# Tuning a minibinder against cytidine deaminase

The target is cytidine deaminase from an unclassified Armatimonadota bacterium.

Target sequence: MPTSLELLELAAAASQRAYAPYSNYQVGACILTESGEIFSGANIENISYGATICAERTAIAVMRAAGNHRIRTIAVHTPDQGWPCGICLQTIAEFVIDADSTKIVVPSLNGFIERSLRELAPHLWSSDLVKKK

Starting binder: SNGFLRFFREAAAASTDPDRRAAYLRAAERAPDNGLDLFAKFLYAVRGGSDDEVRSVLRSAGLSPDDPAFDMESFLEYVRNSPLFRAFLRNQ

Here is the predicted structure of the unmutated complex.
Amino acid sequence: MPTSLELLELAAAASQRAYAPYSNYQVGACILTESGEIFSGANIENISYGATICAERTAIAVMRAAGNHRIRTIAVHTPDQGWPCGICLQTIAEFVIDADSTKIVVPSLNGFIERSLRELAPHLWSSDLVKKK
Amino acid sequence: SNGFLRFFREAAAASTDPDRRAAYLRAAERAPDNGLDLFAKFLYAVRGGSDDEVRSVLRSAGLSPDDPAFDMESFLEYVRNSPLFRAFLRNQ
Repeated sequence: MPTSLELLELAAAASQRAYAPYSNYQVGACILTESGEIFSGANIENISYGATICAERTAIAVMRAAGNHRIRTIAVHTPDQGWPCGICLQTIAEFVIDADSTKIVVPSLNGFIERSLRELAPHLWSSDLVKKK
Repeated sequence: SNGFLRFFREAAAASTDPDRRAAYLRAAERAPDNGLDLFAKFLYAVRGGSDDEVRSVLRSAGLSPDDPAFDMESFLEYVRNSPLFRAFLRNQ
């Protein structure tokens, strides 16, 4: 089973395939599923920024096309150690078993920082519909 | 990085040659703790198939692949068959 740092290393490799000609901001994402499978993606920028697909959502698209998977961990490699935006967090939330157990991993100065989806998205979970029994 | 460390430790564990095993473990002791971009270059260098390019990346990471017991061919055989590297290839 890959570690969080290894998933981040794969996300960094995926970022090399980003299409970011307008911002030069290359992002890669790497998903470890609950069944132990790995999927990755990189951002796809568009000149109309509303059409841009973030790395997290490209990785989720690849995951969903491959089958009925749930996210255990998603590592996101950005040049500036950014956390996923609200659209990406909401998209991740659609494919988790439990927001408290699903981990988001980003780079830090000497490795990585890991937070649960719950910690990053308290507003997405303010409705108890996702936390329902 | 955990990826370099994993490869060196697992290659050592798979080796039946004591000198080769020791060389891989020495490389593991020196594995960098800050090399996301260097590790990405390593994965691409291994995919490209050039032993010289792989050695260059390992040296840039502060590792010493020039140990006389270090068998690059056996090491790369292990790496290419590893789950981590296969996941990298599958997602290209």

All structures and binding effects here come from computer predictions, not measurements.

## Step 1: Asn2Ser and Phe88Leu

The predicted consequence of Asn2Ser with Phe88Leu is greatly weakened binding. In the starting binder, Asn2 in the N-terminal loop rests against target Leu5, and Phe88 in helix 6 covers target Ala13. With both shortened, the binder has no reliable placement. Lost packing is a plausible cause, but either mutation could be responsible.

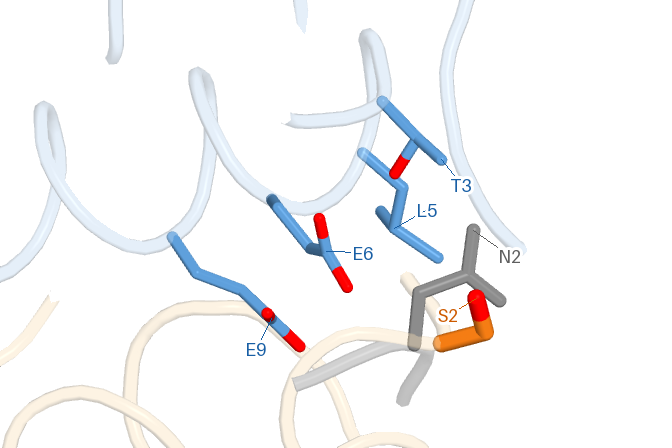
Asn2Ser, overlaid on the earlier pose, with the old side chain in gray, the new one in orange and target Thr3, Leu5, Glu6 and Glu9 in blue. The close-ups each come from a single predicted structure, whose polar contacts are dashed; the text follows the consensus of the predictions, so the two can differ.

## Step 2: Leu43Phe

The Leu43Phe variant shows reduced predicted binding. Binder Leu43, in helix 3, only grazes target Leu10 and Ala13, and with phenylalanine the docking becomes uncertain. What looks like spare room may not suit a rigid aromatic ring.

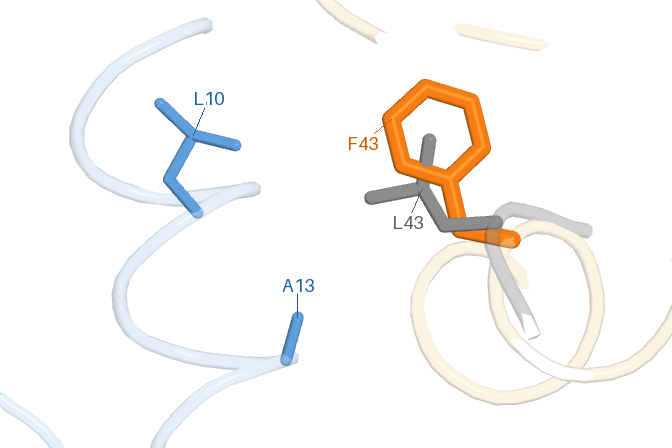
Leu43Phe beside target Leu10 and Ala13.

## Step 3: Ala87Asn

Ala87Asn is predicted to be favorable for binding, and it becomes the running best. Both the old and new side chains lie against target Ile38 from helix 6, so the contact changes are elsewhere. Binder Asp37 gains a hydrogen bond to target His77, binder Ala40 meets target Ala12, and binder Asn91 reaches target Ile38. In exchange, Asn91 loses its packing and hydrogen bond with target Ser40, and binder Asn2 leaves target Leu5. The benefit may come from a small reseating of the binder.

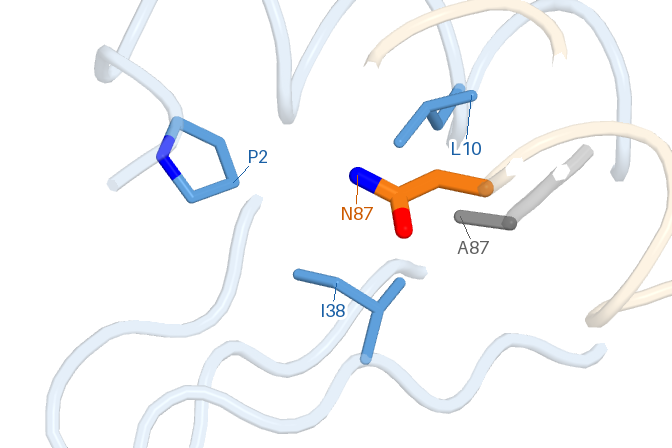
Ala87Asn with target Pro2, Leu10 and Ile38.

## Step 4: Tyr44Arg

So here's the deal with Tyr44Arg: it is predicted to bind much worse. Binder Tyr44, in helix 3, lies across target Ala13, Gln16 and Arg17 and hydrogen bonds to the Ala13 backbone. With arginine, no dependable pose emerges. The swap removes the ring and could bring a positive charge near Arg17, and either might hurt.

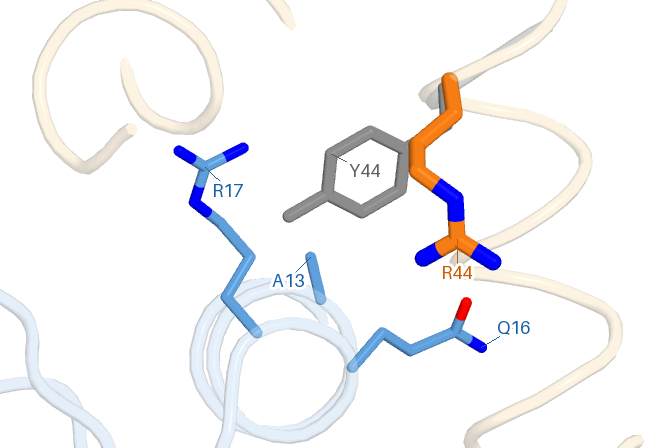
Tyr44Arg, overlaid on the earlier pose, with target Ala13, Gln16 and Arg17.

## Step 5: Tyr44Gln

Predicted affinity after Tyr44Gln stands far below that of the running best, again without a trustworthy pose. Glutamine is neutral and can donate hydrogen bonds, so charge alone cannot explain the losses at this position. More likely, the target helix needs tyrosine's flat ring, which both covers the surface and positions the hydroxyl.

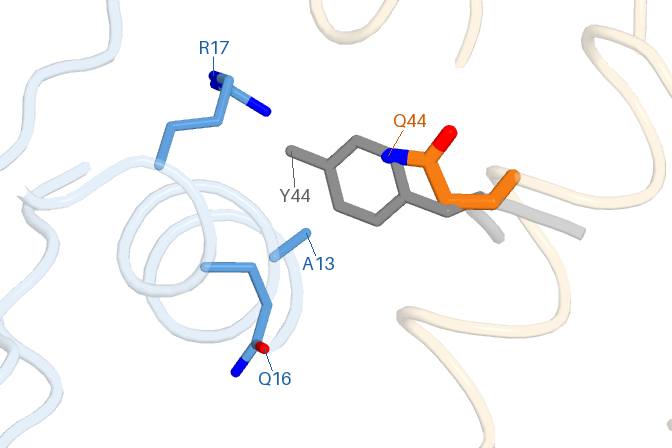
Tyr44Gln with target Ala13, Gln16 and Arg17.

## Step 6: Leu36Ile and Asn87Ser

The consequence of Leu36Ile with Asn87Ser is stronger predicted binding, and both carry forward. In helix 3, binder Leu36 touches target Leu8, Glu9, His77 and Pro107. Isoleucine keeps Leu8 and Glu9 but trades the others for Leu5, which may suit its branched, nonpolar shape. Binder Ser87 still meets target Ile38.

Some earlier contacts also return: binder Asn2 meets target Leu5, and binder Arg6 and Asn91 hydrogen bond to the backbones of target Met1 and Ser40, respectively. Neither mutation can claim the gain alone.

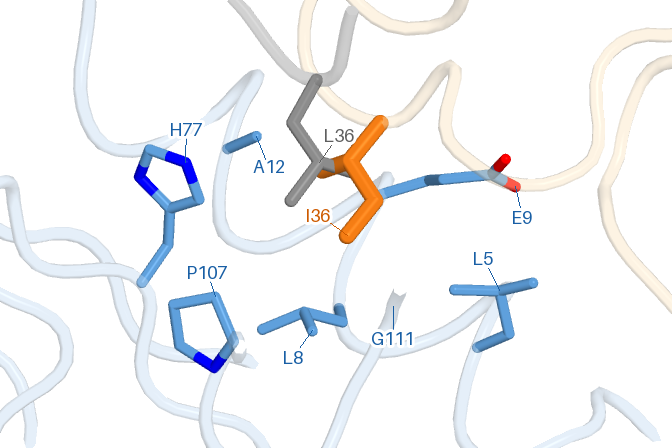
Leu36Ile among target residues including Leu5, Leu8, Glu9, His77 and Pro107.

## Step 7: Leu38Tyr

The Leu38Tyr variant shows sharply reduced predicted binding. Binder Leu38 sits in helix 3 with no consistent target contact, yet tyrosine here leaves the complex poorly defined. The contacts don't explain it, though an effect on the binder's own packing is possible.

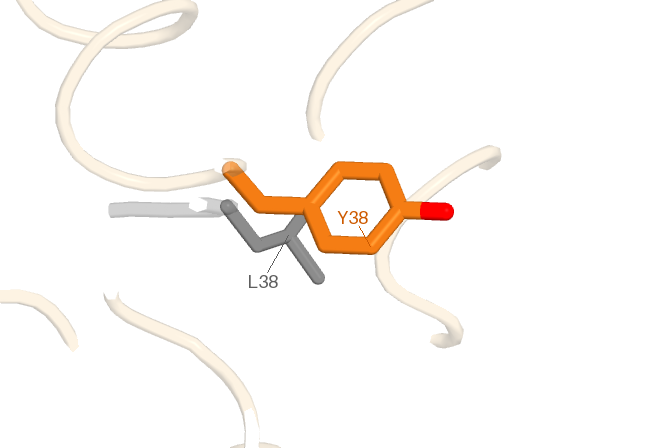
Leu38Tyr, with no target residue close enough to draw.

## Step 8: Asn2Phe, Phe39Arg and Tyr44Arg

Together, Asn2Phe, Phe39Arg and Tyr44Arg are predicted to be strongly unfavorable. Binder Asn2 normally meets target Leu5, Phe39 in helix 3 leans on target Glu9, and Tyr44 holds target Ala13 and Gln16. Arginine near Glu9 might suggest a salt bridge, but the variant has no credible docking. Tyr44Arg is very damaging by itself, so this says little about the other two.

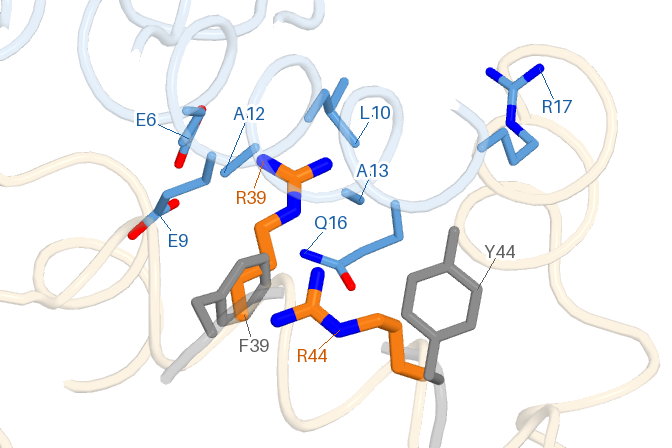
Tyr44Arg and Phe39Arg, overlaid on the earlier pose, with target residues including Glu9, Ala13, Gln16 and Arg17.

## Step 9: Asn2Trp

With Asn2Trp, the deal is that the binder is expected to bind much worse. Asparagine's contact with target Leu5 gives way to an uncertain pose. A nearby leucine doesn't guarantee a home for a large hydrophobe, and tryptophan may crowd the binder's N-terminus.

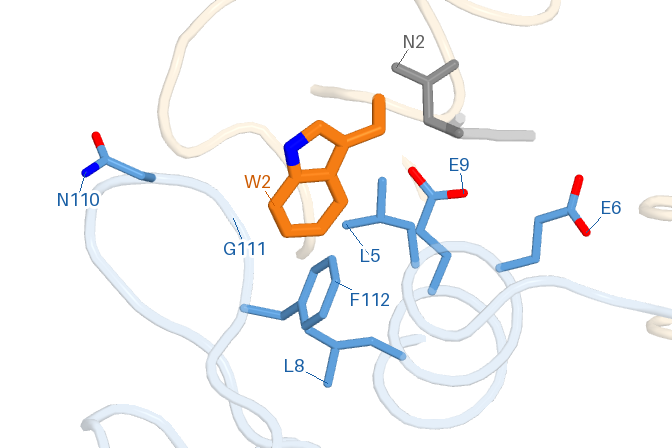
Asn2Trp near target residues including Leu5, Glu6, Glu9 and Asn110.

## Step 10: Ser1Asn, Asp33Gln and Ser87Gln

Computed affinity after Ser1Asn, Asp33Gln and Ser87Gln falls far below that of the running best. Beforehand, the backbone of binder Ser1 hydrogen bonds to target Thr3, loop residue Asp33 has no regular partner, and Ser87 touches target Ile38. All three side chains grow, and the variant cannot be placed reliably, so the culprit is unclear.

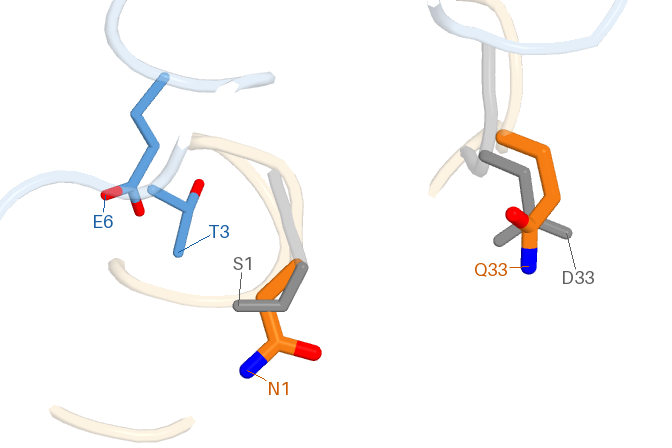
Ser1Asn and Asp33Gln, with target Thr3 and Glu6.

## Step 11: Leu38Tyr and Ser87Ala

The predicted consequence of Leu38Tyr with Ser87Ala is weakened binding. Binder position 38 stays clear of the target, and Ala87 meets target Ile38 just as serine does. The drop is smaller than with Leu38Tyr alone, for reasons the contacts don't reveal.

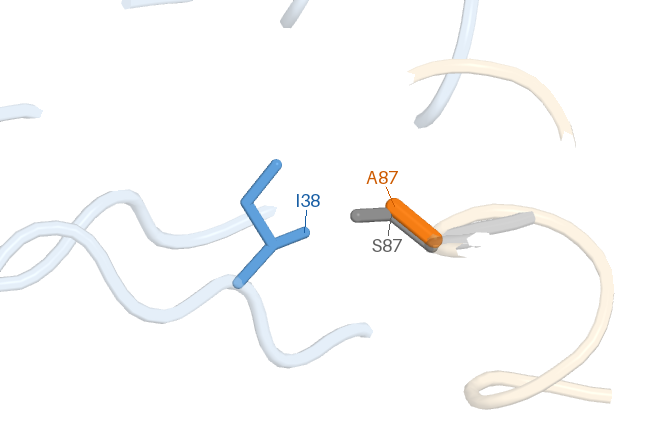
Ser87Ala beside target Ile38.

## Step 12: Leu5Ser, Gly35Ala and Leu38Tyr

The variant with Leu5Ser, Gly35Ala and Leu38Tyr shows greatly improved predicted binding and becomes the running best. None of these binder positions touches the target consistently, before or after: 5 is in helix 1, 35 in the loop before helix 3, and 38 within that helix. Nearby, though, binder Ser1 gains a hydrogen bond to target Glu6, and binder Asp33 settles against target Leu5.

The effect is probably indirect. Alanine could stiffen the loop, and a smaller residue at 5 might make room for Tyr38. Neither idea is tested separately, but Leu38Tyr, so costly alone, evidently depends on its context.

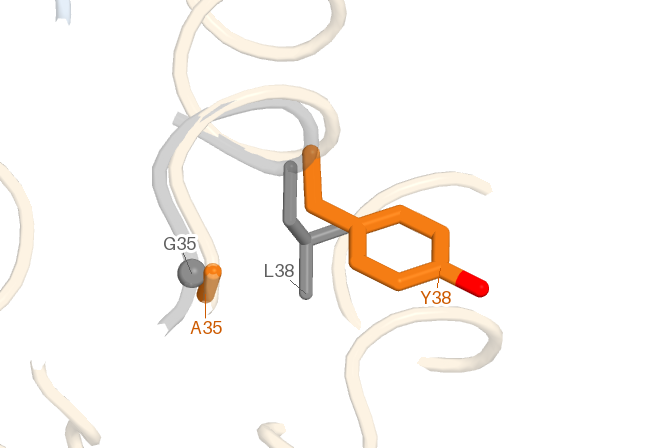
Gly35Ala and Leu38Tyr, with no target residue close enough to draw.

## Step 13: Ile36Pro

Ile36Pro is strongly unfavorable for predicted binding. Binder Ile36 now nestles among target Leu5, Leu8, Glu9 and Gly111, while the proline variant finds no convincing pose. Proline has less reach and restricts the backbone, so it probably cannot fill this patch as leucine or isoleucine does.

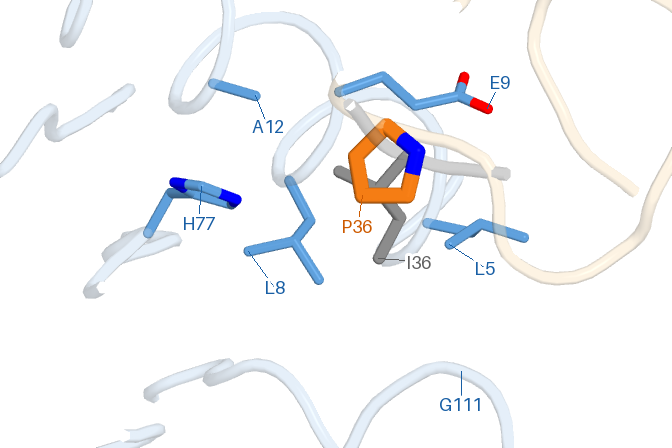
Ile36Pro with target residues including Leu5, Leu8, Glu9 and Gly111.

## Step 14: Phe39Met

Here's the deal with Phe39Met: it is predicted to bind far worse. Methionine keeps the contact with target Glu9, but binder Ser1 loses its hydrogen bonds to target Thr3 and Glu6, and binder Asn2 comes off target Leu5. The rigid ring may help brace the binder's N-terminus in a way a flexible chain cannot.

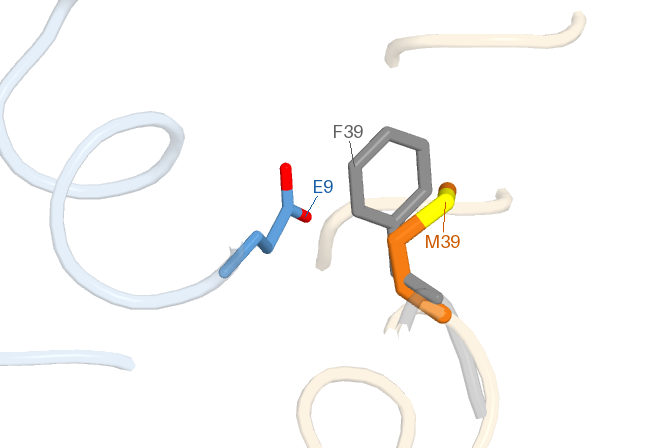
Phe39Met against target Glu9.

## Step 15: Asp33Tyr and Asp37Asn

Predicted affinity after Asp33Tyr and Asp37Asn stands far below that of the running best. Binder Asp33 rests on target Leu5, whereas tyrosine only brushes target Gly111. In helix 3, Asn37 keeps aspartate's hydrogen bond to target His77. The lost Leu5 contact could matter, as could removing the negative charges, and this pair doesn't separate those effects.

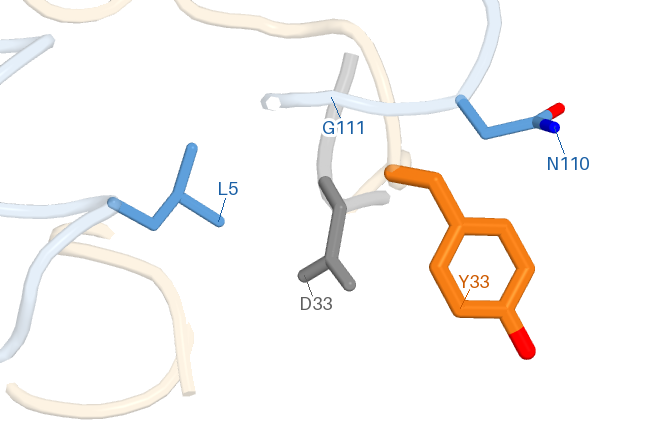
Asp33Tyr near target Leu5, Asn110 and Gly111.

## Step 16: Asp37Tyr

The consequence of Asp37Tyr is much weaker predicted binding. The hydrogen bond to target His77 disappears, and tyrosine finds no lasting contact in its place. Binder Ser1 also loses its bond to target Glu6, and binder Asp33 leaves target Leu5. A short hydrogen bond acceptor seems to fit beside the histidine better than a bulky ring.

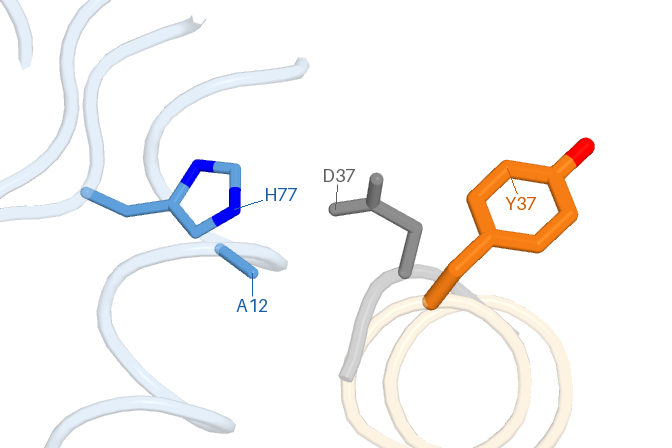
Asp37Tyr with target Ala12 and His77.

## Step 17: Asn34Leu and Tyr44Val

The variant with Asn34Leu and Tyr44Val shows drastically reduced predicted binding, with no well-defined pose. Binder Asn34 only skims the target loop of Leu109, Asn110 and Gly111. Valine at 44 lacks the ring and hydroxyl that engage target Ala13 and Gln16. That fits the earlier losses at 44, though Asn34Leu may contribute.

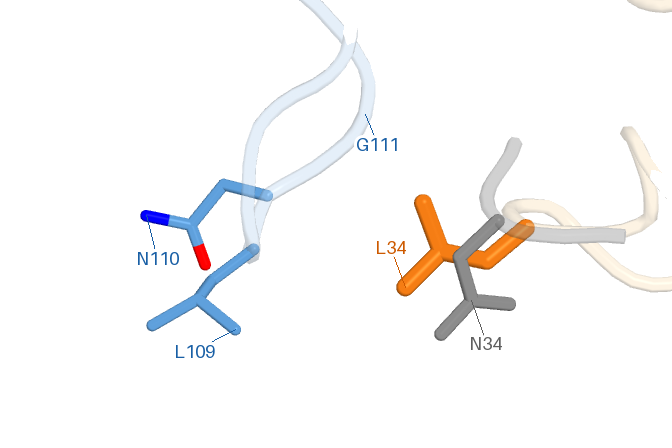
Asn34Leu beside target Leu109, Asn110 and Gly111.

## Step 18: Phe39Met and Gln92Met

Phe39Met with Gln92Met is predicted to be highly unfavorable. At the binder's C-terminus, methionine only just reaches target Arg17, like the glutamine it replaces. Binder Met39 still meets target Glu9, and Ser87 picks up target Leu10, but Ser1 and Asn2 lose the same contacts as in step 14. Phe39Met is probably enough to explain the drop.

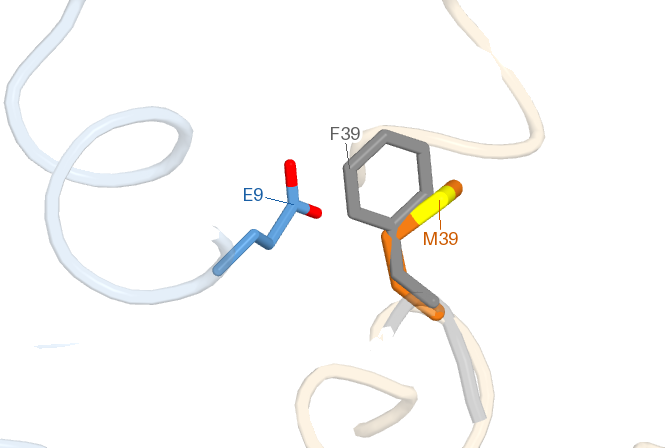
Phe39Met next to target Glu9.

## Step 19: Gly3Ala and Phe39Leu

As for Gly3Ala with Phe39Leu, this variant is expected to bind much worse, and its docking is unreliable. Both binder positions normally engage target Glu9, Gly3 through a backbone hydrogen bond from helix 1 and Phe39 through its ring. An added methyl could obstruct that close approach, or leucine could fall short as methionine does.

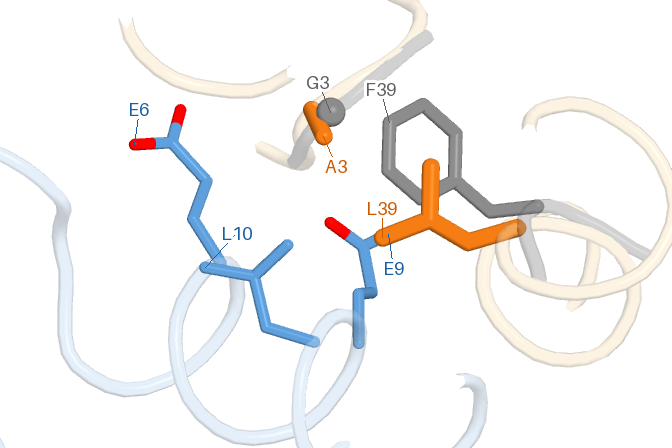
Gly3Ala and Phe39Leu, overlaid on the earlier pose, with target Glu6, Glu9 and Leu10.

## The resulting design

The overall best is the step 12 design, which differs from the start by Leu5Ser, Gly35Ala, Leu36Ile, Leu38Tyr and Ala87Ser. It is predicted to bind far better than the starting binder, with a confidently modelled interface.

Final binder: SNGFSRFFREAAAASTDPDRRAAYLRAAERAPDNAIDYFAKFLYAVRGGSDDEVRSVLRSAGLSPDDPAFDMESFLEYVRNSPLFRSFLRNQ

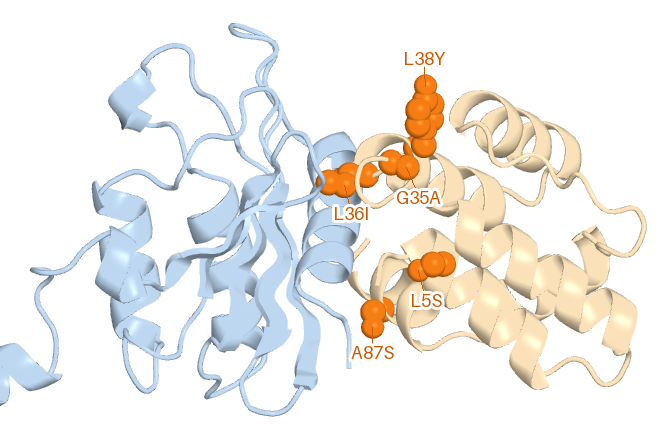
The final complex, with the target in pale blue, the binder in pale orange and side chains that differ from the start as orange spheres.

## What this target wants from a binder

The predictions favor close coverage of the target helix from Leu5 to Gln16, mainly by binder helix 3. That means a branched hydrophobe at 36 against target Leu5 and Leu8, phenylalanine at 39 over Glu9, and tyrosine at 44 bonded to the Ala13 backbone. Binder Ala40, Leu84 and Phe88 add nonpolar packing, though none is tested alone.

Polar contacts surround this core. The favored design has binder Asp37 bonded to target His77, Ser1 to Thr3 and Glu6, the Gly3 backbone to Glu9, and Arg6 in a salt bridge with Glu6. Binder Asn2 and Asp33 rest on target Leu5. Along the target's strand, compact Ser87 meets Ile38, while Asn91 hydrogen bonds to the backbones of Ile38 and Ser40.

The predictions argue against removing the rings at binder positions 39 and 44, placing proline at 36, or adding aromatic bulk at 2, 37 or 43. They also favor keeping binder Ser5, Ala35 and Tyr38 as a set, since the largest gain comes with that combination even though none of them steadily touches the target.